Target, a response regulatory domain-containing protein from Candidatus Thermoplasmatota: MDKRIMVVDDDPDILIAIRKIFEIEGFEVFTVDSGMDCIKELERGFKGIILMDIMMPFMDGWDTIEEILKRGLNKNVVISIITANGSPDNEKMKGLQSLIFDYIIKPFDIDQLISNVKDMIAM

Starting binder, a nanobody numbered sequentially along its chain: EVQLVESGGGLVQPGGSLRLSCAASGVTSSNNIMGWFRQAPGKGREFVATHFGGRYSSRTNYADSVKGRFTISRDNAGNSVYLQMNSLRAEDTAVYYCLFLAIDTSYGLRAYEYWGQGTQVTVSS

The two are predicted to dock like this:
């Protein structure tokens, strides 16, 4: 898979930091601050890795993943979820589990973050 | 506050070798990426090599133009990074800048860039 990553998170500090980290790792980095902008990039032809924050206003990360599936936009992407909770016991998630490569727990472990992205590229 | 001291630049003949060093002080966490960028006259700053030293893993990355000739390494404490430059060519002539990317996970995720003042490498007959 090409070294291309989209980060979907409403926290501008996270977007800036991920860009800095992964640009020097050789990635083409896309940052969006909403689920709707994520959908727009997918409709424009984005292919690659998505790091999807759950807690976003208006359209949370689960709503966004659900919409990706509904529109058939999930075929050229690998998605990992960013969450503050290590125990996602959510009925919505049960219907979406097969779409999720892995879970990245805040606060970030940088070793884990980079390792997860490397594993996603290898898909 | 991270401060960077670069050394090891100089004049060398084509085919020669140099070893650049960058020592970081003021480091308060182990989460960082260190590396080297270079800037030739009239050009933008370009990536050369990076080293990430994580708690459980480490990674190096190289620009295609230097693979097989340059090697990045870090000391055991992780506060100094080195660039061994072998088989130097005229096109390697540039000011080489040390990068320290400090990664802070205390408040989500933040990254802070620190740059050295640069060390001149000149490859000439």
């Amino acid at each position: 898979m090409d070294k291309r990553i989209m980060v979907v998170d409403d926290d501008p500090d996270i977007l800036i930091a991920i860009r800095k980290i992964f640009e020097i790792e050789g990635f083409e980095v896309f940052t969006v601050d909403s689920g709707m902008d994520c959908i727009k990039e997918l409709e424009r032809g984005f292919k690659g890795i998505i790091l999807m924050d759950i807690m976003m206003p208006f359209m949370d990360g689960w709503d966004t993943i659900e919409e990706i599936l509904k529109r058939g936009l999930n075929k050229n992407v690998v998605i990992s979820i960013i969450t503050a909770n290590g125990s996602p016991d959510n009925e919505k998630m049960k219907g979406l589990q097969s779409l999720i490569f892995d879970y990245i727990i805040k606060p970030f472990d940088i070793d884990q973050l980079i390792s997860n992205v490397k594993d996603m590229i290898a898909m | 506050e991270v401060q960077l001291v670069e050394s090891g630049g100089g004049l060398v003949q084509p085919g020669g070798s140099l070893r650049l060093s960058c020592a970081a002080s003021g480091v308060t966490s182990s989460n960082n990426i260190m590396g080297w960028f270079r800037q030739a006259p009239g050009k933008g700053r370009e990536f050369v090599a990076t080293h990430f030293g994580g708690r459980y893993s480490s990674r190096t990355n190289y620009a295609d133009s230097v693979k097989g000739r340059f090697t990045i390494s870090r000391d055991n404490a992780g506060n100094s990074v080195y660039l061994q430059m072998n088989s130097l060519r005229a096109e390697d002539t540039a000011v080489y800048y040390c990068l320290f990317l400090a990664i802070d996970t205390s408040y989500g995720l933040r990254a802070y860039e620190y740059w050295g003042q640069g060390t001149q490498v000149t490859v000439s007959s």

The site spans two helical stretches of the target, Asp13 to Glu25 and Ile110 to Lys118, and a loop containing Phe108 and Asp109. Initially, the binder's CDR3 loop covers the first stretch and Phe108, CDR2 faces the second, and CDR1 touches both. Every structure and binding outcome here is computed rather than measured. Each step mutates the parent sequence, the best design so far.

## Step 1: Position 110

With arginine 110 changed to tyrosine in CDR3, predicted binding stays level. The binder's salt bridge to target Asp13 becomes a hydrogen bond, which may compensate for the lost charge. The parent sequence stands.

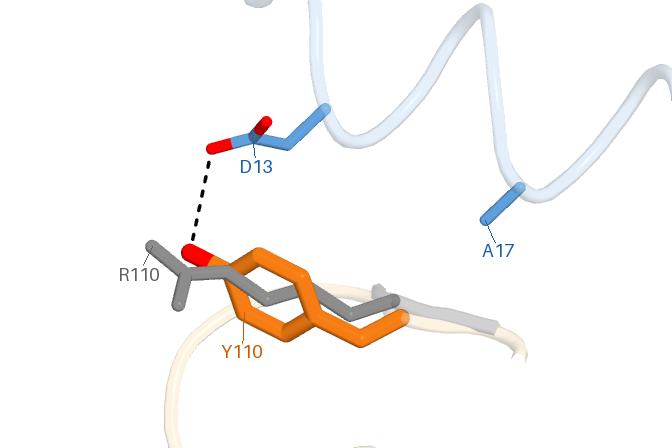
Arginine 110 (gray) to tyrosine (orange), with target Asp13 and Ala17 (blue). Only one of the repeated predictions is pictured each time, with dashes for its possible hydrogen bonds; a bond that most other predictions lack is treated as absent in the text.

## Step 2: Position 105

The threonine 105 to methionine variant is predicted to bind far less tightly than the parent sequence. This CDR3 threonine rests against target Phe108, whereas the variant cannot be placed reliably. A longer side chain may not fit, and threonine stays.

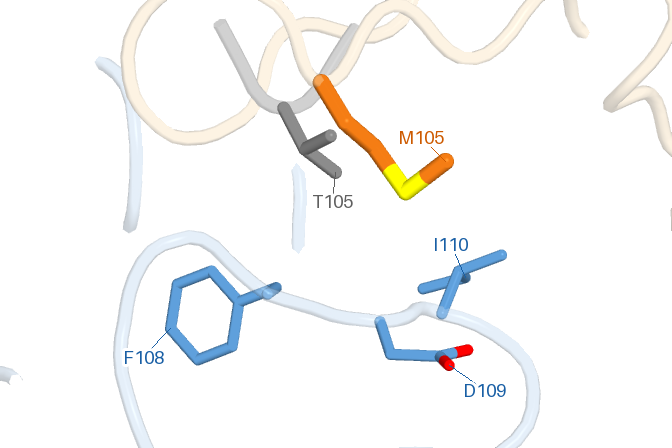
Threonine 105 to methionine, near target Phe108, Asp109 and Ile110.

## Step 3: Position 59

Our calculations indicate that arginine 59 to lysine, in CDR2, is neutral toward complex formation. Arginine pairs with target Glu25 and touches Ile114, but lies near the target's positive Lys3 and Lys118. Lysine contacts target Ser115 instead, so lost attraction and relieved repulsion may cancel. Arginine is retained.

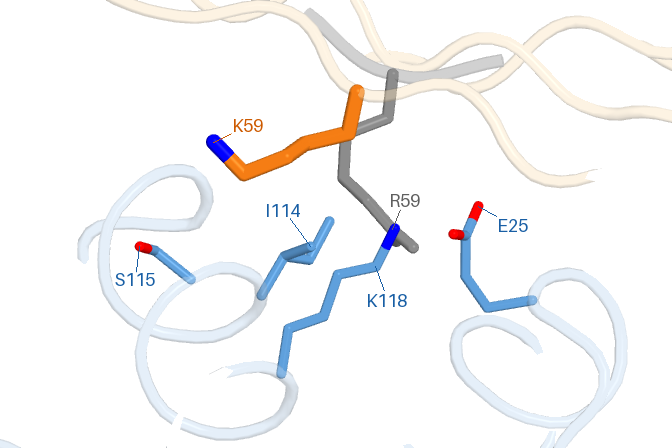
Arginine 59 to lysine, with target Glu25, Ile114, Ser115 and Lys118.

## Step 4: Position 109

Following leucine 109 to isoleucine in CDR3, the target is expected to be bound less well. Leucine nestles among target Ala17, Ile18, Ile21 and Phe108; isoleucine trades Ile21 for Ile14. Branching nearer the backbone probably suits this hydrophobic patch less, and leucine remains.

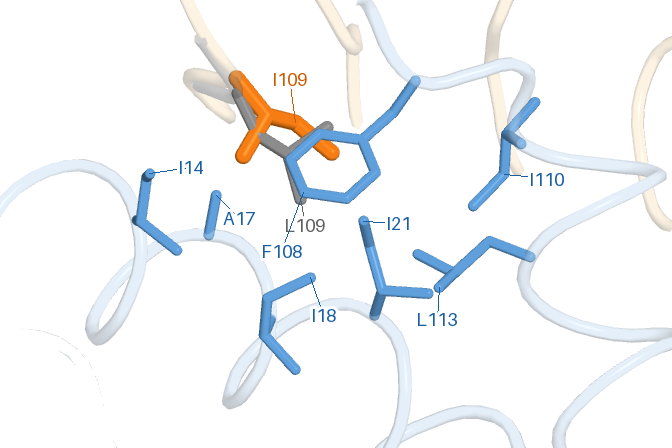
Leucine 109 to isoleucine, among target Ile14, Ala17, Ile18, Ile21 and Phe108.

## Step 5: Position 111

When you mutate alanine 111 to phenylalanine in CDR3, predicted affinity falls sharply. Alanine lies against target Ala17 and Lys20, with a backbone hydrogen bond to the latter. The variant yields no dependable binding arrangement, suggesting too little room for a ring, and is dropped.

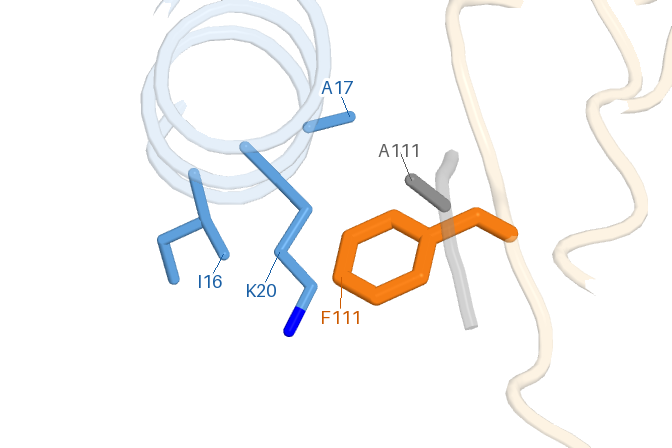
Alanine 111 to phenylalanine, beside target Ile16, Ala17 and Lys20.

## Step 6: Position 105

With threonine 105 changed to leucine, the modelled binder appears to greatly underperform the parent sequence. As with methionine, threonine's contact with target Phe108 gives way to an uncertain placement. Both replacements are larger and lack a hydroxyl, so size or polarity could matter. Threonine stays.

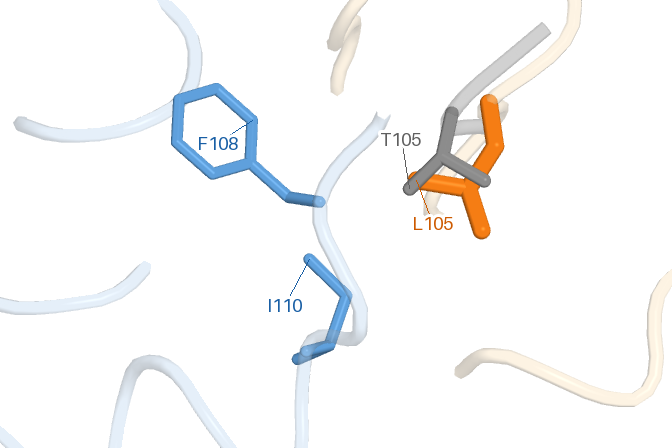
Threonine 105 to leucine, near target Phe108 and Ile110.

## Step 7: Positions 55 and 103

With arginine 55 to serine in CDR2 and isoleucine 103 to phenylalanine in CDR3, predicted binding rises. Position 55 loses its backbone hydrogen bond to target Asp111 and only grazes Asp109. Phenylalanine keeps isoleucine's partners, target Ile21 and Ile110, perhaps covering them more fully.

Elsewhere, binder Ser57 gains a backbone hydrogen bond to target Asp111 and binder Glu113 a salt bridge to target Lys20, while some leucine contacts with target Ile21 and Ile24 lapse. Neither mutation can be credited alone, and both enter the parent sequence.

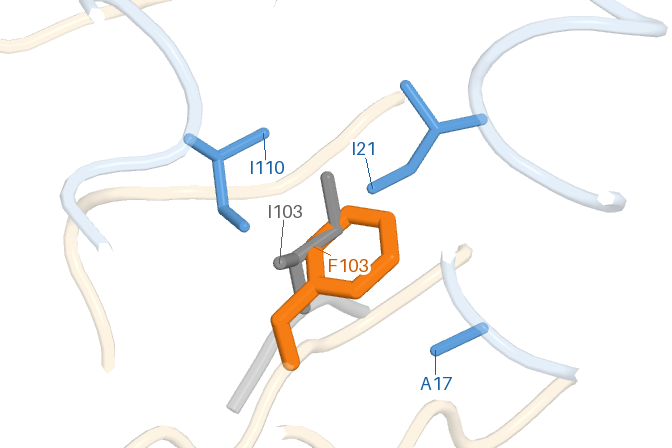
Isoleucine 103 to phenylalanine, with target Ala17, Ile21 and Ile110.

## Step 8: Position 110

On the new parent sequence, the arginine 110 to tyrosine variant is predicted to bind far less tightly. This time tyrosine touches target Asp13 with no hydrogen bond to replace the salt bridge. Binder Ser57 also loses its bond to target Asp111, and binder Ala111 its contact with target Lys20. A once neutral mutation can evidently become costly in another background. Arginine stays.

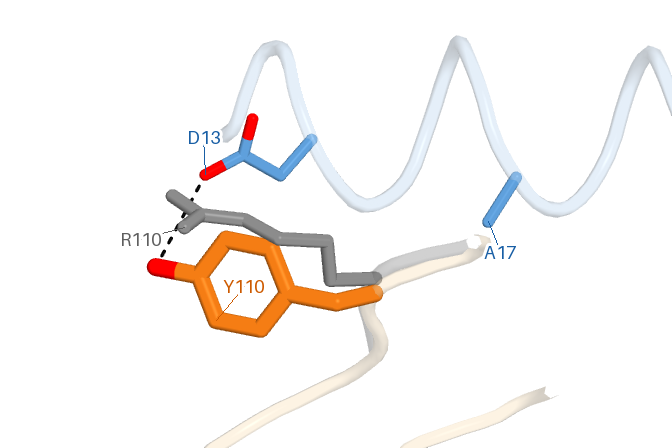
Arginine 110 to tyrosine, beside target Asp13 and Ala17.

## Step 9: Position 101

Our calculations indicate that leucine 101 to glutamate, in CDR3, disfavors complex formation. Glutamate keeps leucine's contact with target Lys20 and adds a salt bridge. That lysine already pairs with binder Glu113, so another acid may not repay the cost of shedding water. Leucine is kept.

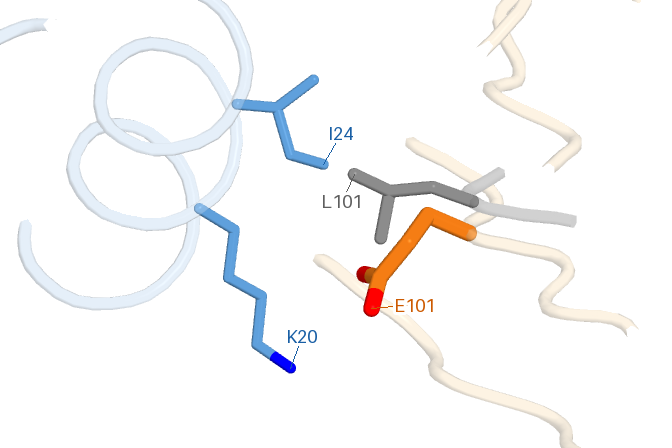
Leucine 101 to glutamate, near target Lys20 and Ile24.

## Step 10: Position 111

Following alanine 111 to proline, the target is expected to be bound much less well. Proline keeps target Ala17 and Lys20 and adds Ile16, so lost contacts are not the explanation. Like phenylalanine, it may crowd a tight spot, and it could also strain the loop. Alanine remains.

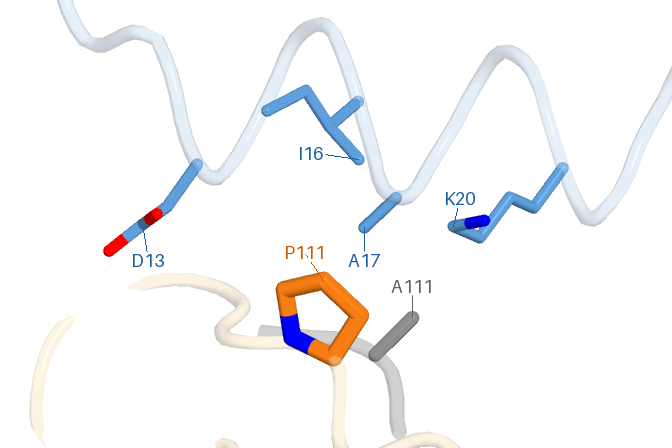
Alanine 111 to proline, with target Asp13, Ile16, Ala17 and Lys20.

## Step 11: Position 31

When you mutate asparagine 31 to tyrosine in CDR1, predicted affinity falls. Both residues touch target Ile110, but binder Ser57 loses its bond to target Asp111. The ring finds no new partner and may nudge CDR2 away. Asparagine stays.

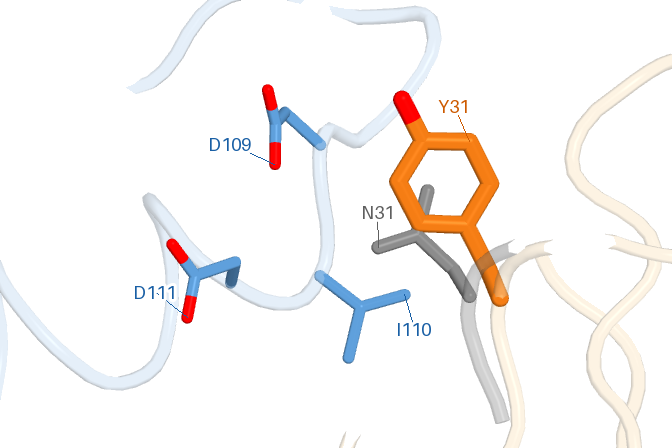
Asparagine 31 to tyrosine, near target Asp109, Ile110 and Asp111.

## Step 12: Position 103

With phenylalanine 103 changed to leucine, the modelled binder appears to fall far short of the parent sequence. Leucine still reaches target Ile21 and Ile110, but the contacts from binder Ser57 to target Asp111 and binder Ala111 to target Lys20 disappear. The broader aromatic ring probably seats the interface better, and it is retained.

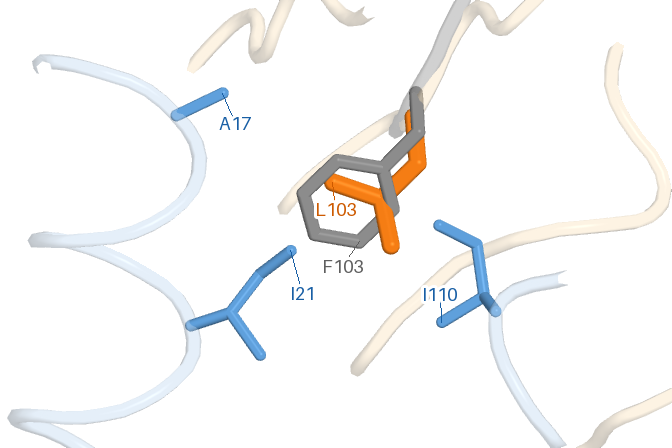
Phenylalanine 103 to leucine, with target Ala17, Ile21 and Ile110.

## Step 13: Position 109

With leucine 109 changed to glycine, predicted binding falls steeply. Leucine now contacts target Ala17, Ile18, Phe108 and Ile110, and its backbone hydrogen bonds to that of target Ile14. Without this side chain, no reliable complex emerges. Together with the isoleucine result, this suggests an anchor needing both bulk and shape. Leucine stays.

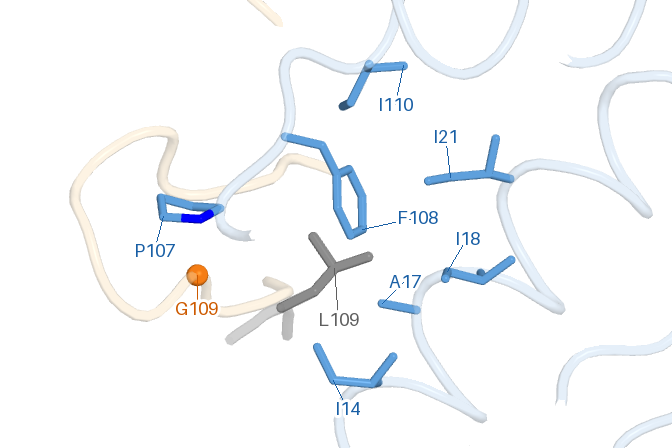
Leucine 109 to glycine, among target Ile14, Ala17, Ile18, Phe108 and Ile110.

## Step 14: Position 99

The leucine 99 to isoleucine variant is predicted to bind less tightly. This CDR3 residue goes from brushing target Ile24 to resting against it, yet binder Ser57 loses target Asp111 and binder Ala111 loses target Lys20. The local gain may shift the binder unfavorably, and the mutation is discarded.

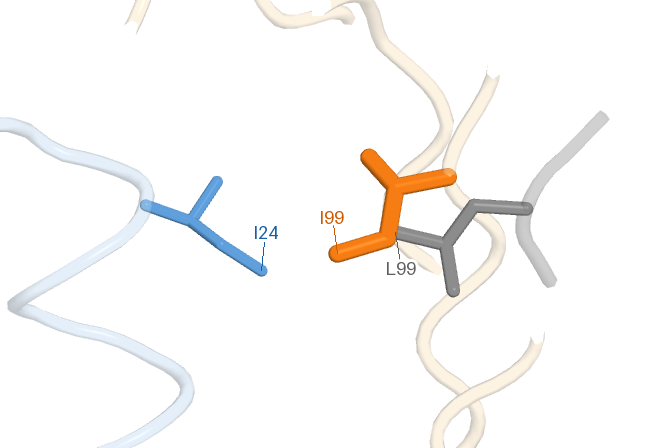
Leucine 99 to isoleucine, beside target Ile24.

## Step 15: Position 52

Our calculations indicate that phenylalanine 52 to valine, in CDR2, favors complex formation. Valine keeps target Asp111 and Ile114 but gives up Ile110. Meanwhile, binder Asn31 gains hydrogen bonds to the target backbone at Phe108 and Ile110, and binder Ile33 reaches target Ile21. Less bulk may let CDR1 settle closer. Valine joins the parent sequence.

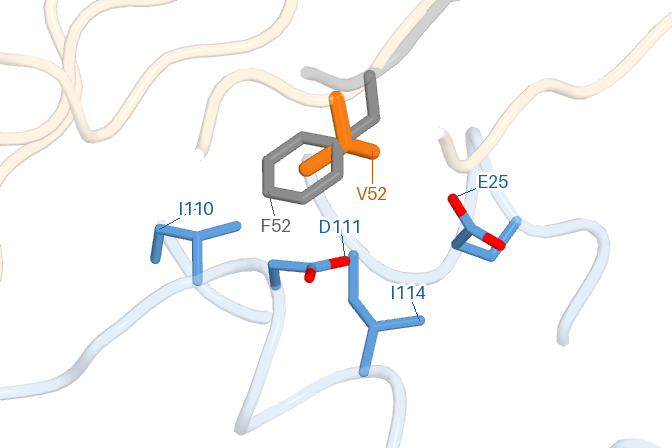
Phenylalanine 52 to valine, with target Glu25, Ile110, Asp111 and Ile114.

## Step 16: Position 32

Following asparagine 32 to aspartate in CDR1, the target is expected to be bound about as well as before. Neither residue makes lasting contact with it, which probably explains why the added charge matters little. The parent sequence stands.

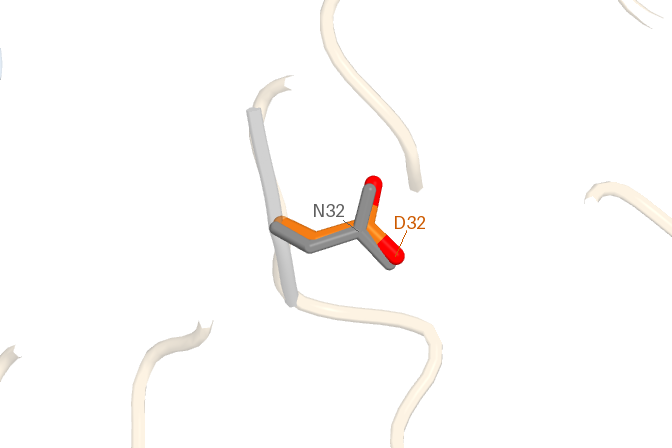
Asparagine 32 to aspartate, with no target residue close enough to show.

## Step 17: Position 53

When you mutate glycine 53 to isoleucine in CDR2, predicted affinity rises. Glycine skims target Asp111, while isoleucine has no persistent target contact. However, binder Ser55 gains a backbone hydrogen bond to target Asp109, and binder Arg59 bonds to the backbone of target Asp111. CDR1 gives up its new links to target Phe108 and Ile21. The benefit seems indirect, perhaps from a stiffer or reshaped CDR2. Isoleucine is carried forward.

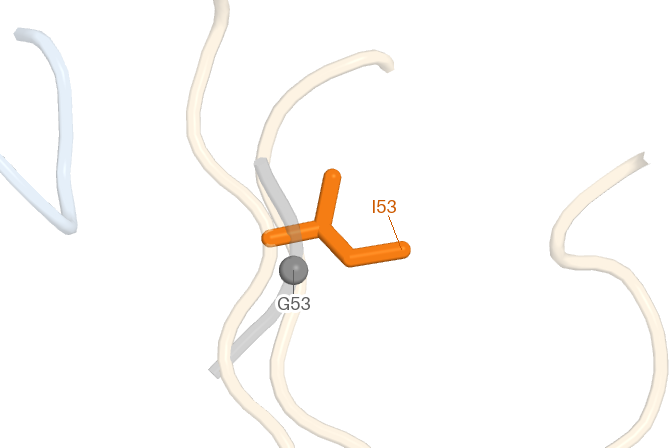
Glycine 53 to isoleucine, with no target residue near enough to draw.

## Step 18: Position 58

With serine 58 changed to asparagine in CDR2, the modelled binder appears to underperform the parent sequence. Serine's backbone hydrogen bond to target Asp111 vanishes, along with the bonds just gained by binder Ser55 and Arg59 and the contact between binder Val52 and target Ile114. Asparagine probably disturbs the loop's shape, so serine stays.

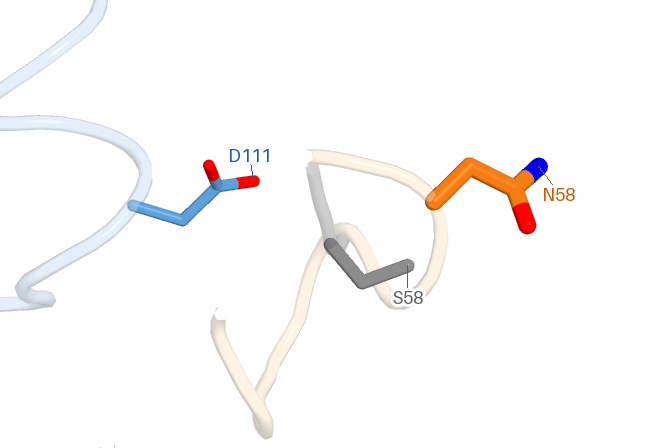
Serine 58 to asparagine, beside target Asp111.

## What the predictions favor

The best design comes from step 17 and combines phenylalanine 52 to valine, glycine 53 to isoleucine, arginine 55 to serine and isoleucine 103 to phenylalanine. Its interface is confidently modelled, and its predicted binding is far better than the starting binder's.

Final sequence: EVQLVESGGGLVQPGGSLRLSCAASGVTSSNNIMGWFRQAPGKGREFVATHVIGSYSSRTNYADSVKGRFTISRDNAGNSVYLQMNSLRAEDTAVYYCLFLAFDTSYGLRAYEYWGQGTQVTVSS

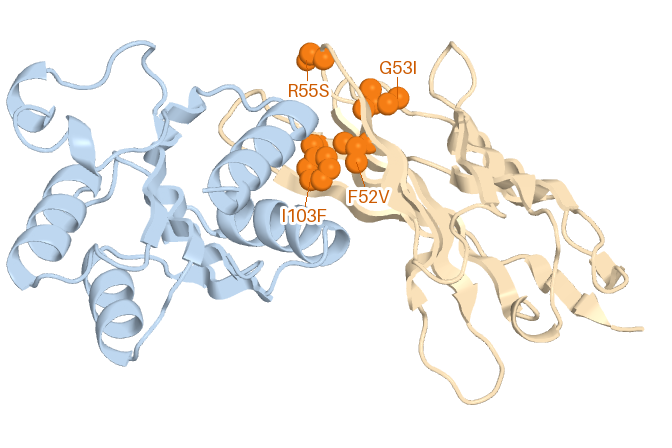
The final complex, with the target pale blue, the binder pale orange and the side chains that differ from the start as orange spheres.

The predictions favor well-fitted hydrophobic side chains over target Ala17, Ile21, Phe108 and Ile110: an aromatic ring at binder position 103 and leucine at 109, with small Thr105 and Ala111 nearby. Toward target Asp13 they favor the binder's Arg110, and toward target Lys20 its nonpolar Leu101 alongside acidic Glu113.

Around target Asp109 and Asp111, they favor hydrogen bonds from binder Ser55, Ser57, Ser58 and Arg59, the last also forming a salt bridge to Asp111 in the final model. Compact Val52 and loop-supporting Ile53 appear to help, while binder Asn31 bonds to the backbone of target Ile110.

They argue against enlarging binder positions 31, 58, 105 or 111, shrinking 103 or 109, swapping leucine for isoleucine at 99 or 109, and adding an acid at 101. A new local contact appears to be worth little when it unsettles the hydrogen bonds around target Asp111.